The target is a DUF7674 family protein from Rhizobium.

Target sequence: MFEPLLEADPSFREKWERFQNEYRSEDELPLYLALSDFARHLIENLETGNTLRFDGIFDVVERWHVDGDPYVQEAATIGLLEDLQNTNLHREKTCPEDFLPWLRPATRVWWARVHEFWGSDTKPIGAL

Starting binder sequence: MLSVFLQMFEYIKHGRRQGLSPETIADMLVEIFYDDRRDIASFARRMGIRSVEDLEEYVEELAAEFGFPLDSVDVDIALEVLKRLIELAQ

The two are predicted to dock like this:
Amino acid sequence: MFEPLLEADPSFREKWERFQNEYRSEDELPLYLALSDFARHLIENLETGNTLRFDGIFDVVERWHVDGDPYVQEAATIGLLEDLQNTNLHREKTCPEDFLPWLRPATRVWWARVHEFWGSDTKPIGAL
Amino acid sequence: MLSVFLQMFEYIKHGRRQGLSPETIADMLVEIFYDDRRDIASFARRMGIRSVEDLEEYVEELAAEFGFPLDSVDVDIALEVLKRLIELAQ
Repeated sequence: MFEPLLEADPSFREKWERFQNEYRSEDELPLYLALSDFARHLIENLETGNTLRFDGIFDVVERWHVDGDPYVQEAATIGLLEDLQNTNLHREKTCPEDFLPWLRPATRVWWARVHEFWGSDTKPIGAL
Repeated sequence: MLSVFLQMFEYIKHGRRQGLSPETIADMLVEIFYDDRRDIASFARRMGIRSVEDLEEYVEELAAEFGFPLDSVDVDIALEVLKRLIELAQ
């Protein structure tokens, strides 16, 4: 899951290695914490205009949605896309919609579904 | 909003494995998720969560759905954090 992402964005590799070392004693890698760290990394790069790698990154995210098993697909949507839409992670210079230019077709479908559930007064997405 | 709950569960398991007291873990997580407090409170209202028992049921159901092993101490930590964040959102 993460190795193709690190090849697309080598700038995250150092933080990824620190994350793996921190959690190396865990029975399972804490997936949703890892995805939160990556979401914050993307938002920071968006804020600073460092978007050169975003095309490659969102190609990988598209493959997670298209070719991933159910756990990978769920993590890509709930873990990554939901965090990218969390307005509390954005400062005043960015908003979730700033990611739209890089979203590939399958990712865009799931992005729209996550967006609907953030704004809904009805059942959230996690009622899968 | 689900990502916030799942991250919270992962933090709790990690803090327990590091030997931190339940009270220390709860204090840390209230700080970590402070900015999510209004979204958490809004979510609780939308889900019809009116009591600590309702909140406990939701936490246990979510953990079971995602196959996340929480013991009773883990659940108590999550409830304390969520209660404090909801009150701070008032």

Every structure and binding outcome here comes from computation, with no experimental measurement behind it.

## Arginines on helices 2 and 3

What does Phe33→Tyr/Ser42→Arg/Glu65→Arg do for the starting binder? The mutant ranks better and becomes the baseline for further substitutions. Glu65, on helix 3, only grazes the target's C-terminal tail, whereas Arg65 rests against target Gly126 and hydrogen-bonds to its backbone. Positions 33 and 42 make no lasting contact in either form, so Arg65 is the likeliest contributor, though it is not tested alone. Binder Arg17 meanwhile loses a salt bridge to target Asp27.

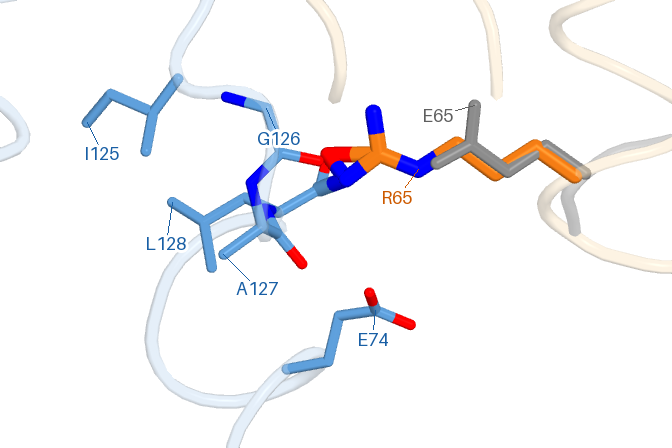
Glu65→Arg beside target Glu74 and Ile125 through Leu128, with the old side chain gray, the new one orange and target residues blue. Only one of the repeated predictions is pictured each time, with dashes for its possible hydrogen bonds; the description keeps to bonds found in a majority of the models.

## Reversing charges

How does Glu10→Arg/Arg46→Glu/Arg65→Met fare? It ranks far worse, with no reliable binding mode, and the baseline stays. Binder Glu10 normally hydrogen-bonds to the backbone of target Leu31, Tyr32 and Leu33, at the start of a helix, where negative charge is generally welcome. Arginine probably suits that spot poorly. The mutant also removes binder Arg46, which pairs with target Asp121, and Arg65, which holds the target's tail.

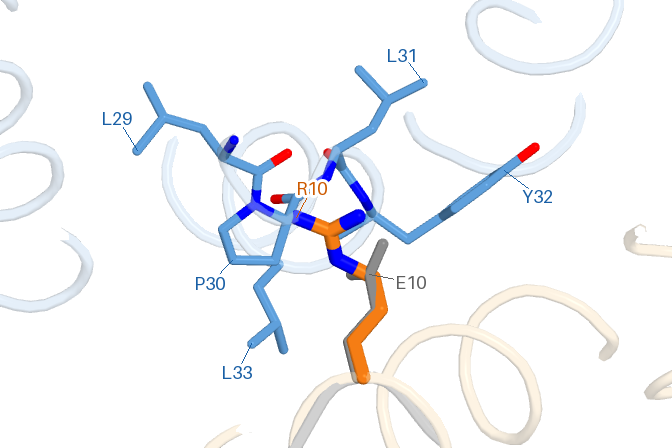
Glu10→Arg, laid onto the baseline pose, near target Leu29 through Leu33.

## Moving a tyrosine along helix 1

Does Tyr11→Met/Gln18→Tyr/Asp35→Asn help? It is predicted to be severely damaging, leaving the binder without a dependable placement. In the baseline, Tyr11 leans on target Leu33, Gln18 hydrogen-bonds to target Ser25, and Asp35 makes a backbone hydrogen bond with target Asn88. Any of these could be disturbed.

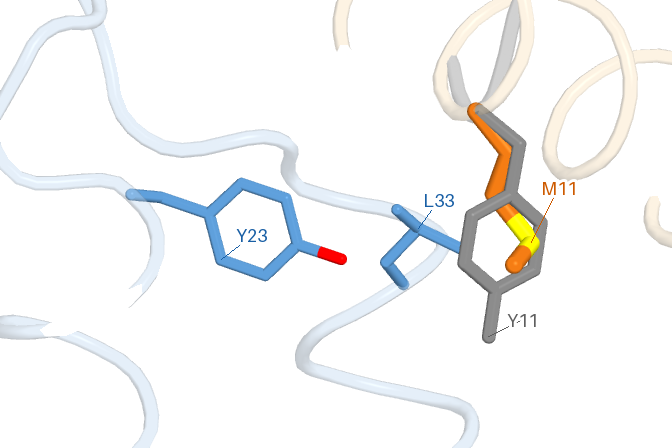
Tyr11→Met, overlaid on the baseline pose, with target Tyr23 and Leu33.

## Positions 11, 43 and 46

What about Tyr11→Met/Phe43→Tyr/Arg46→Ser? This mutant underperforms badly in silico and yields no convincing complex. On helix 2, the baseline's Phe43 sits against target Phe117 and Pro124, while Arg46 bonds to the target backbone at Trp118 and Ser120. Serine probably lacks the reach, although Met11, shared with the previous mutant, is also a suspect.

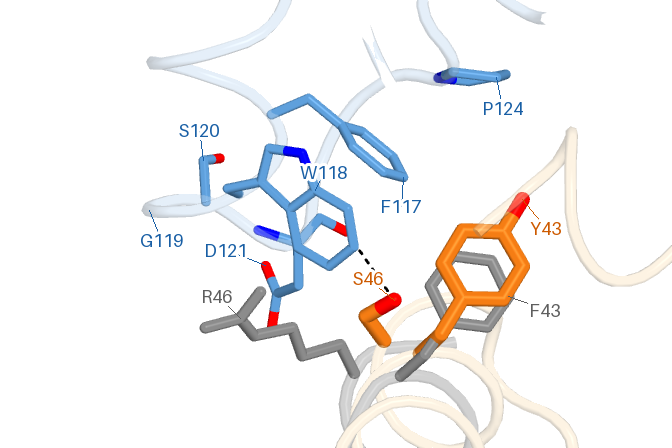
Arg46→Ser and Phe43→Tyr beside target Phe117 through Asp121 and Pro124.

## Larger aromatic rings

Is there room for Leu6→Trp/Tyr11→Trp/Arg65→Tyr? The combination is expected to reduce affinity sharply. Trp6 keeps leucine's contact with target Tyr32 and adds Glu74 and Ile78, and Trp11 still meets target Leu33. But the binder shifts, Tyr65 loses the bond to target Gly126, and helix 2 gives up packing against target Phe117 and Trp118. Added bulk in one place seems to cost contacts elsewhere.

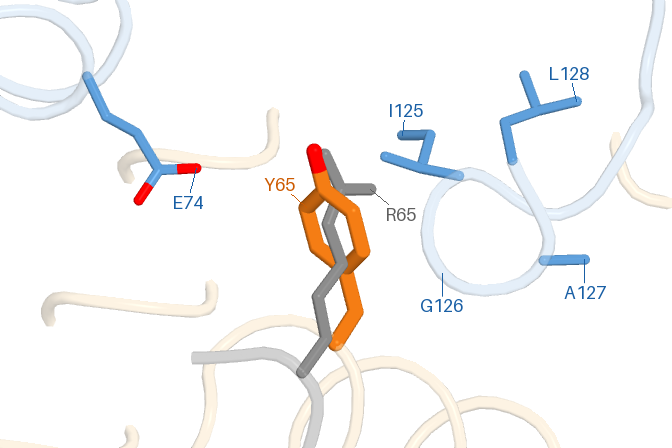
Arg65→Tyr with target Glu74 and Ile125 through Leu128.

## Adding charged side chains

What happens with Tyr11→Arg/Ala64→Glu/Pro69→Arg? It is predicted to be advantageous, and all three substitutions join the baseline. Arg11 lies against target Leu33 as tyrosine did, plausibly using its hydrocarbon stem. Positions 64 and 69 have no persistent target contact before or after, and binder Ser3 and Gln7 each lose a little contact. The contacts do not explain this gain.

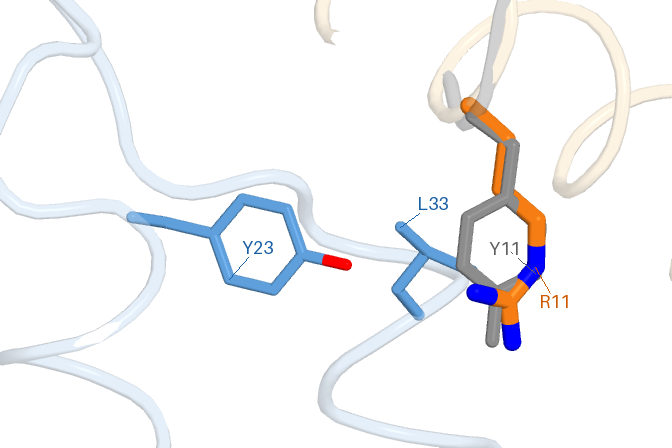
Tyr11→Arg next to target Tyr23 and Leu33.

## Glycine in helix 2

Does Thr24→Glu/Asp35→Gly/Glu87→Arg make a difference? It ranks about the same, so the baseline is kept. Gly35 preserves aspartate's backbone hydrogen bond with target Asn88, suggesting that the side chain there is dispensable. Binder positions 24 and 87 have no steady partner on the target either way.

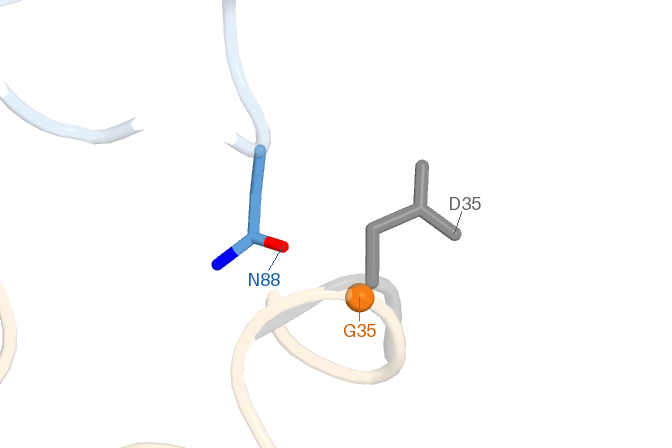
Asp35→Gly beside target Asn88.

## Positions 2, 7 and 43

How does the binder take Leu2→Tyr/Gln7→Leu/Phe43→Ile? It ranks far worse, and its position on the target becomes uncertain. Leu2 ordinarily nestles against target Ile78 and Phe117, with binder Phe43 also touching Phe117, so reshaping both may spoil the fit. Leucine at position 7 also cannot supply glutamine's hydrogen bond to target Asp83.

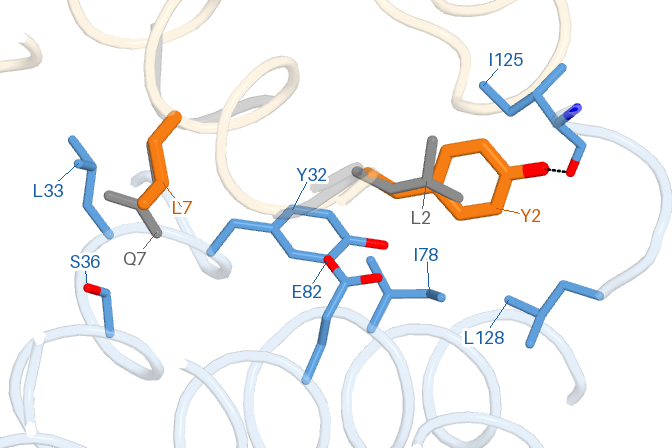
Leu2→Tyr and Gln7→Leu among target residues including Tyr32, Leu33, Ile78 and Glu82.

## The N-terminus and position 36

Can Met1→Arg/Ser3→Tyr/Asp36→Tyr improve the fit? A large drop in affinity is predicted, with no trustworthy bound structure. The baseline's Met1 and Ser3 make backbone hydrogen bonds with target Glu82, and Ser3 also bonds to target Asp83. Tyrosine may be too large there, while at binder position 36 it replaces an aspartate bonded to target Asn86 and Asn88.

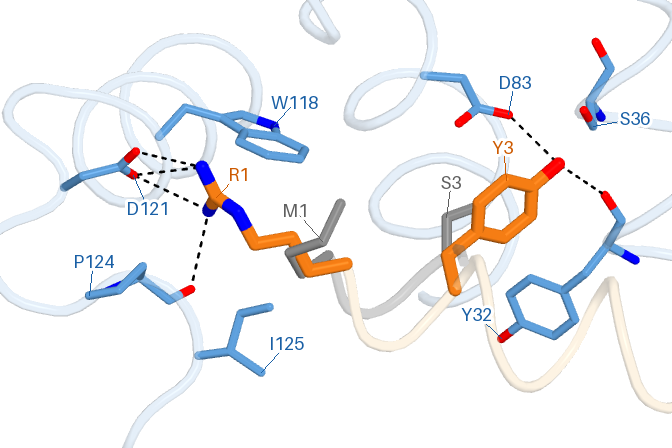
Ser3→Tyr and Met1→Arg with target residues including Tyr32, Asp83 and Trp118.

## Hydrophobic replacements

Where does Met1→Leu/Gln7→Phe/Arg46→Ile land? It falls far below the baseline in silico, without settling into a credible complex. Leucine might mimic methionine's contact with target Trp118. However, Phe7 cannot reproduce the hydrogen bond to target Asp83, nor Ile46 those to the backbone of target Phe117, Trp118 and Ser120. These polar losses are a plausible cause.

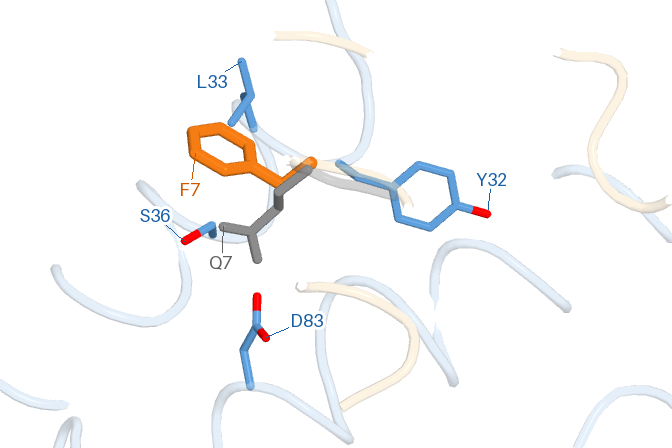
Gln7→Phe, placed on the baseline pose, near target Tyr32, Leu33, Ser36 and Asp83.

## Shorter side chains

What comes of trimming with Met1→Ala/Leu6→Val/Glu10→Asp? The mutant is predicted to be tolerated, roughly matching the baseline without replacing it. Ala1 retains the contacts with target Glu82 and Trp118, and Val6 still meets target Tyr32. Asp10 stays against target Pro30 and Leu33 but loses glutamate's backbone hydrogen bonds, hinting that the charge matters more than those bonds.

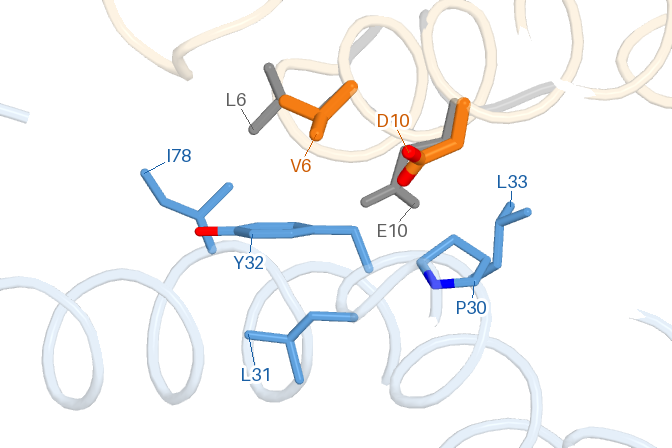
Glu10→Asp and Leu6→Val with target Pro30 through Leu33 and Ile78.

## Facing the target's C-terminal region

What is the effect of Phe43→Ala/Arg46→Leu/Arg65→Lys? It is expected to reduce affinity. Ala43 no longer reaches target Phe117, and Leu46 merely brushes target Ser120, without arginine's hydrogen bonds. Lys65 keeps neither the bond to target Gly126 nor the salt bridge that Arg65 makes with target Glu74 in this baseline. Binder Met47 also parts from target Pro124, so the loss appears spread across this region.

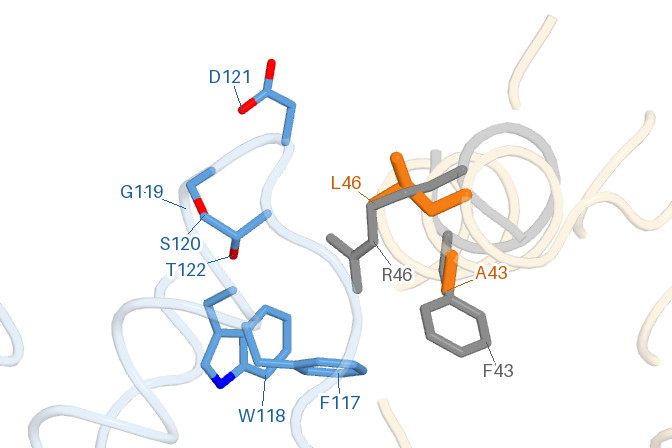
Arg46→Leu and Phe43→Ala beside target Phe117 through Thr122.

## Positions 3, 6 and 39

How does Ser3→Asn/Leu6→Ile/Asp39→Val compare? It underperforms in silico. Asn3 keeps serine's bonds with target Glu82 and Asp83, and Ile6 maintains the contact with target Tyr32. The clearest change is on helix 2, where Val39 gives up aspartate's hydrogen bond to target Asn88 and its contact with Trp118, making it the leading suspect.

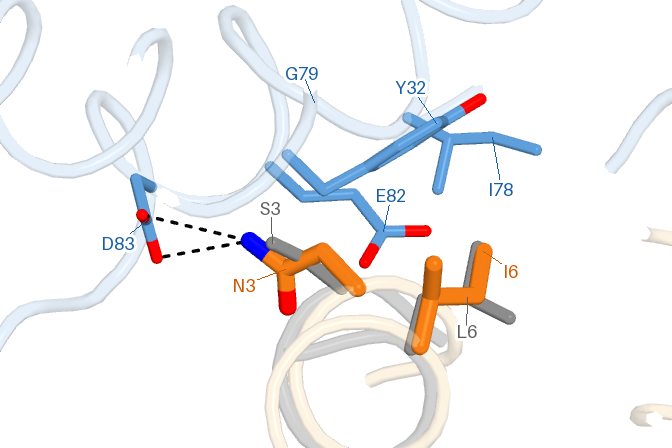
Ser3→Asn and Leu6→Ile near target Tyr32, Ile78, Gly79, Glu82 and Asp83.

## Helices 1 and 3 together

Does Gln7→Val/Arg65→Tyr/Phe66→Met suit the target? It is predicted to be highly damaging. Val7 still touches target Tyr32 and Leu33, and Met66 keeps phenylalanine's contacts with target Glu74 and Ile78. Gone are position 7's bond to target Asp83 and position 65's polar links to target Glu74 and Gly126, while binder Glu10 and Arg11 stop packing against target Leu33. The remaining packing apparently cannot compensate.

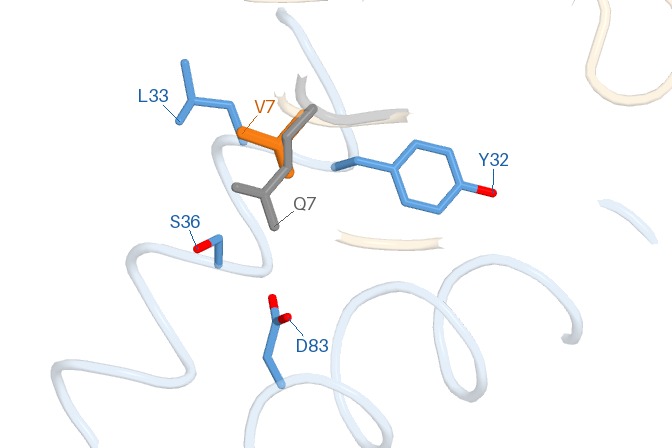
Gln7→Val with target Tyr32, Leu33, Ser36 and Asp83.

## Charges along helix 1

What follows from Glu10→Gln/Arg17→Glu/Tyr33→Phe? The mutant ranks far worse. Gln10 keeps glutamate's packing and its bonds to target Tyr32 and Leu33, but loses the charge and the bond to Leu31. Glu17 replaces a salt bridge to target Glu26 with a like charge, while binder position 33 has little contact either way. Electrostatics is the likely explanation, though positions 10 and 17 cannot be separated.

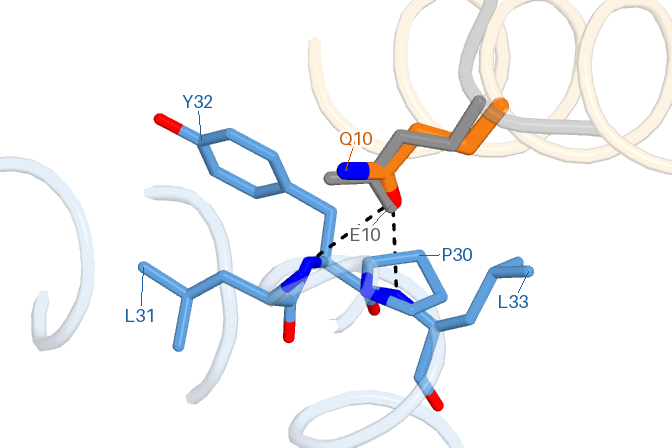
Glu10→Gln against target Pro30 through Leu33.

## The first half of helix 1

Will the interface accept Leu2→Phe/Ser3→Ile/Glu10→Arg? Affinity is expected to fall steeply, and no clear docking arrangement emerges. Arg10 again reverses the charge facing the start of the target helix. Ile3 also lacks serine's hydroxyl for bonding to target Asp83, and Phe2 may crowd leucine's place against target Ile78 and Phe117.

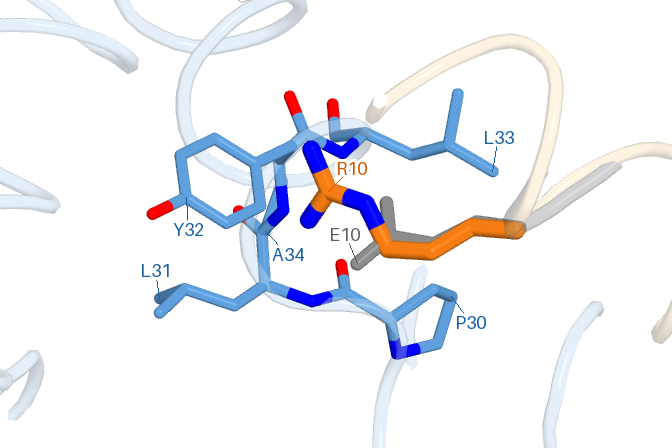
Glu10→Arg, superimposed on the baseline pose, near target Pro30 through Ala34.

## Positions 35, 65 and 66

How does Asp35→Arg/Arg65→Lys/Phe66→Met perform? It ranks worse. Arg35 trades the backbone hydrogen bond with target Asn88 for packing and approaches target Arg40, which may repel it. Lys65 again loses arginine's contacts, and Met66 only skims target Glu74 and Ile78, where phenylalanine sat firmly.

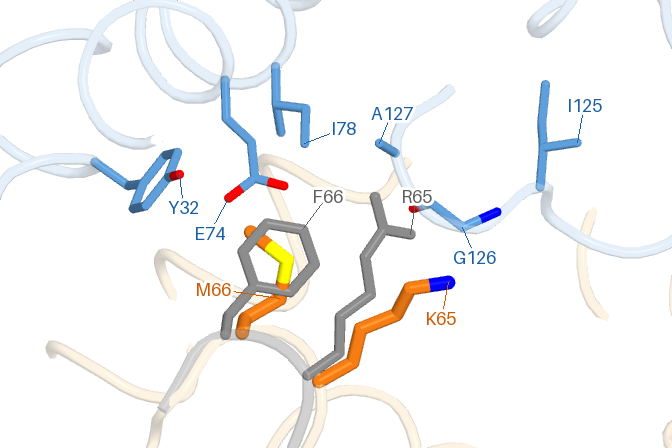
Arg65→Lys and Phe66→Met with target Tyr32, Glu74, Ile78 and Ile125 through Ala127.

## What the predictions favor

The best design carries Tyr11→Arg/Phe33→Tyr/Ser42→Arg/Ala64→Glu/Glu65→Arg/Pro69→Arg. It ranks far better than the start and has a confidently predicted interface.

Final binder sequence: MLSVFLQMFERIKHGRRQGLSPETIADMLVEIYYDDRRDIARFARRMGIRSVEDLEEYVEELAERFGFRLDSVDVDIALEVLKRLIELAQ

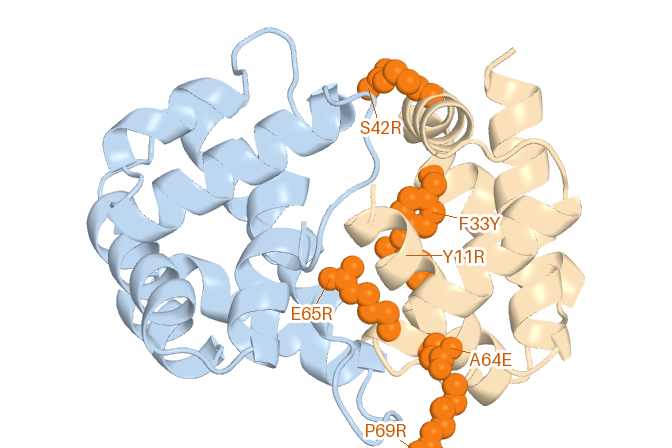
The final complex, with the target pale blue, the binder pale orange and side chains that differ from the start as orange spheres.

Because substitutions always come in groups, preferences at single positions are inferences. On binder helix 1, the predictions favor Leu2 against target Ile78 and Phe117, a modest aliphatic residue at position 6 against target Tyr32, and polar Ser3 and Gln7 bonding to target Asp83. They also favor an acid at position 10, facing the helix that begins at target Leu31, and Arg17 opposite target Glu26.

On helix 2, they favor Asp36 and Asp39 bonding to the target's Asn86 and Asn88 patch, Phe43 against target Phe117, and Arg46 reaching the target backbone around Trp118. On helix 3, Phe66 covers target Ile78, while Arg65 links target Glu74 and Gly126 in a way lysine does not.

Smaller side chains appear acceptable at binder positions 1, 6 and 35. The changes to avoid are crowding the binder's N-terminal end with large rings, removing the negative charge at position 10, and trading the hydrogen-bonding side chains at positions 7, 39, 46 and 65 for hydrophobic ones.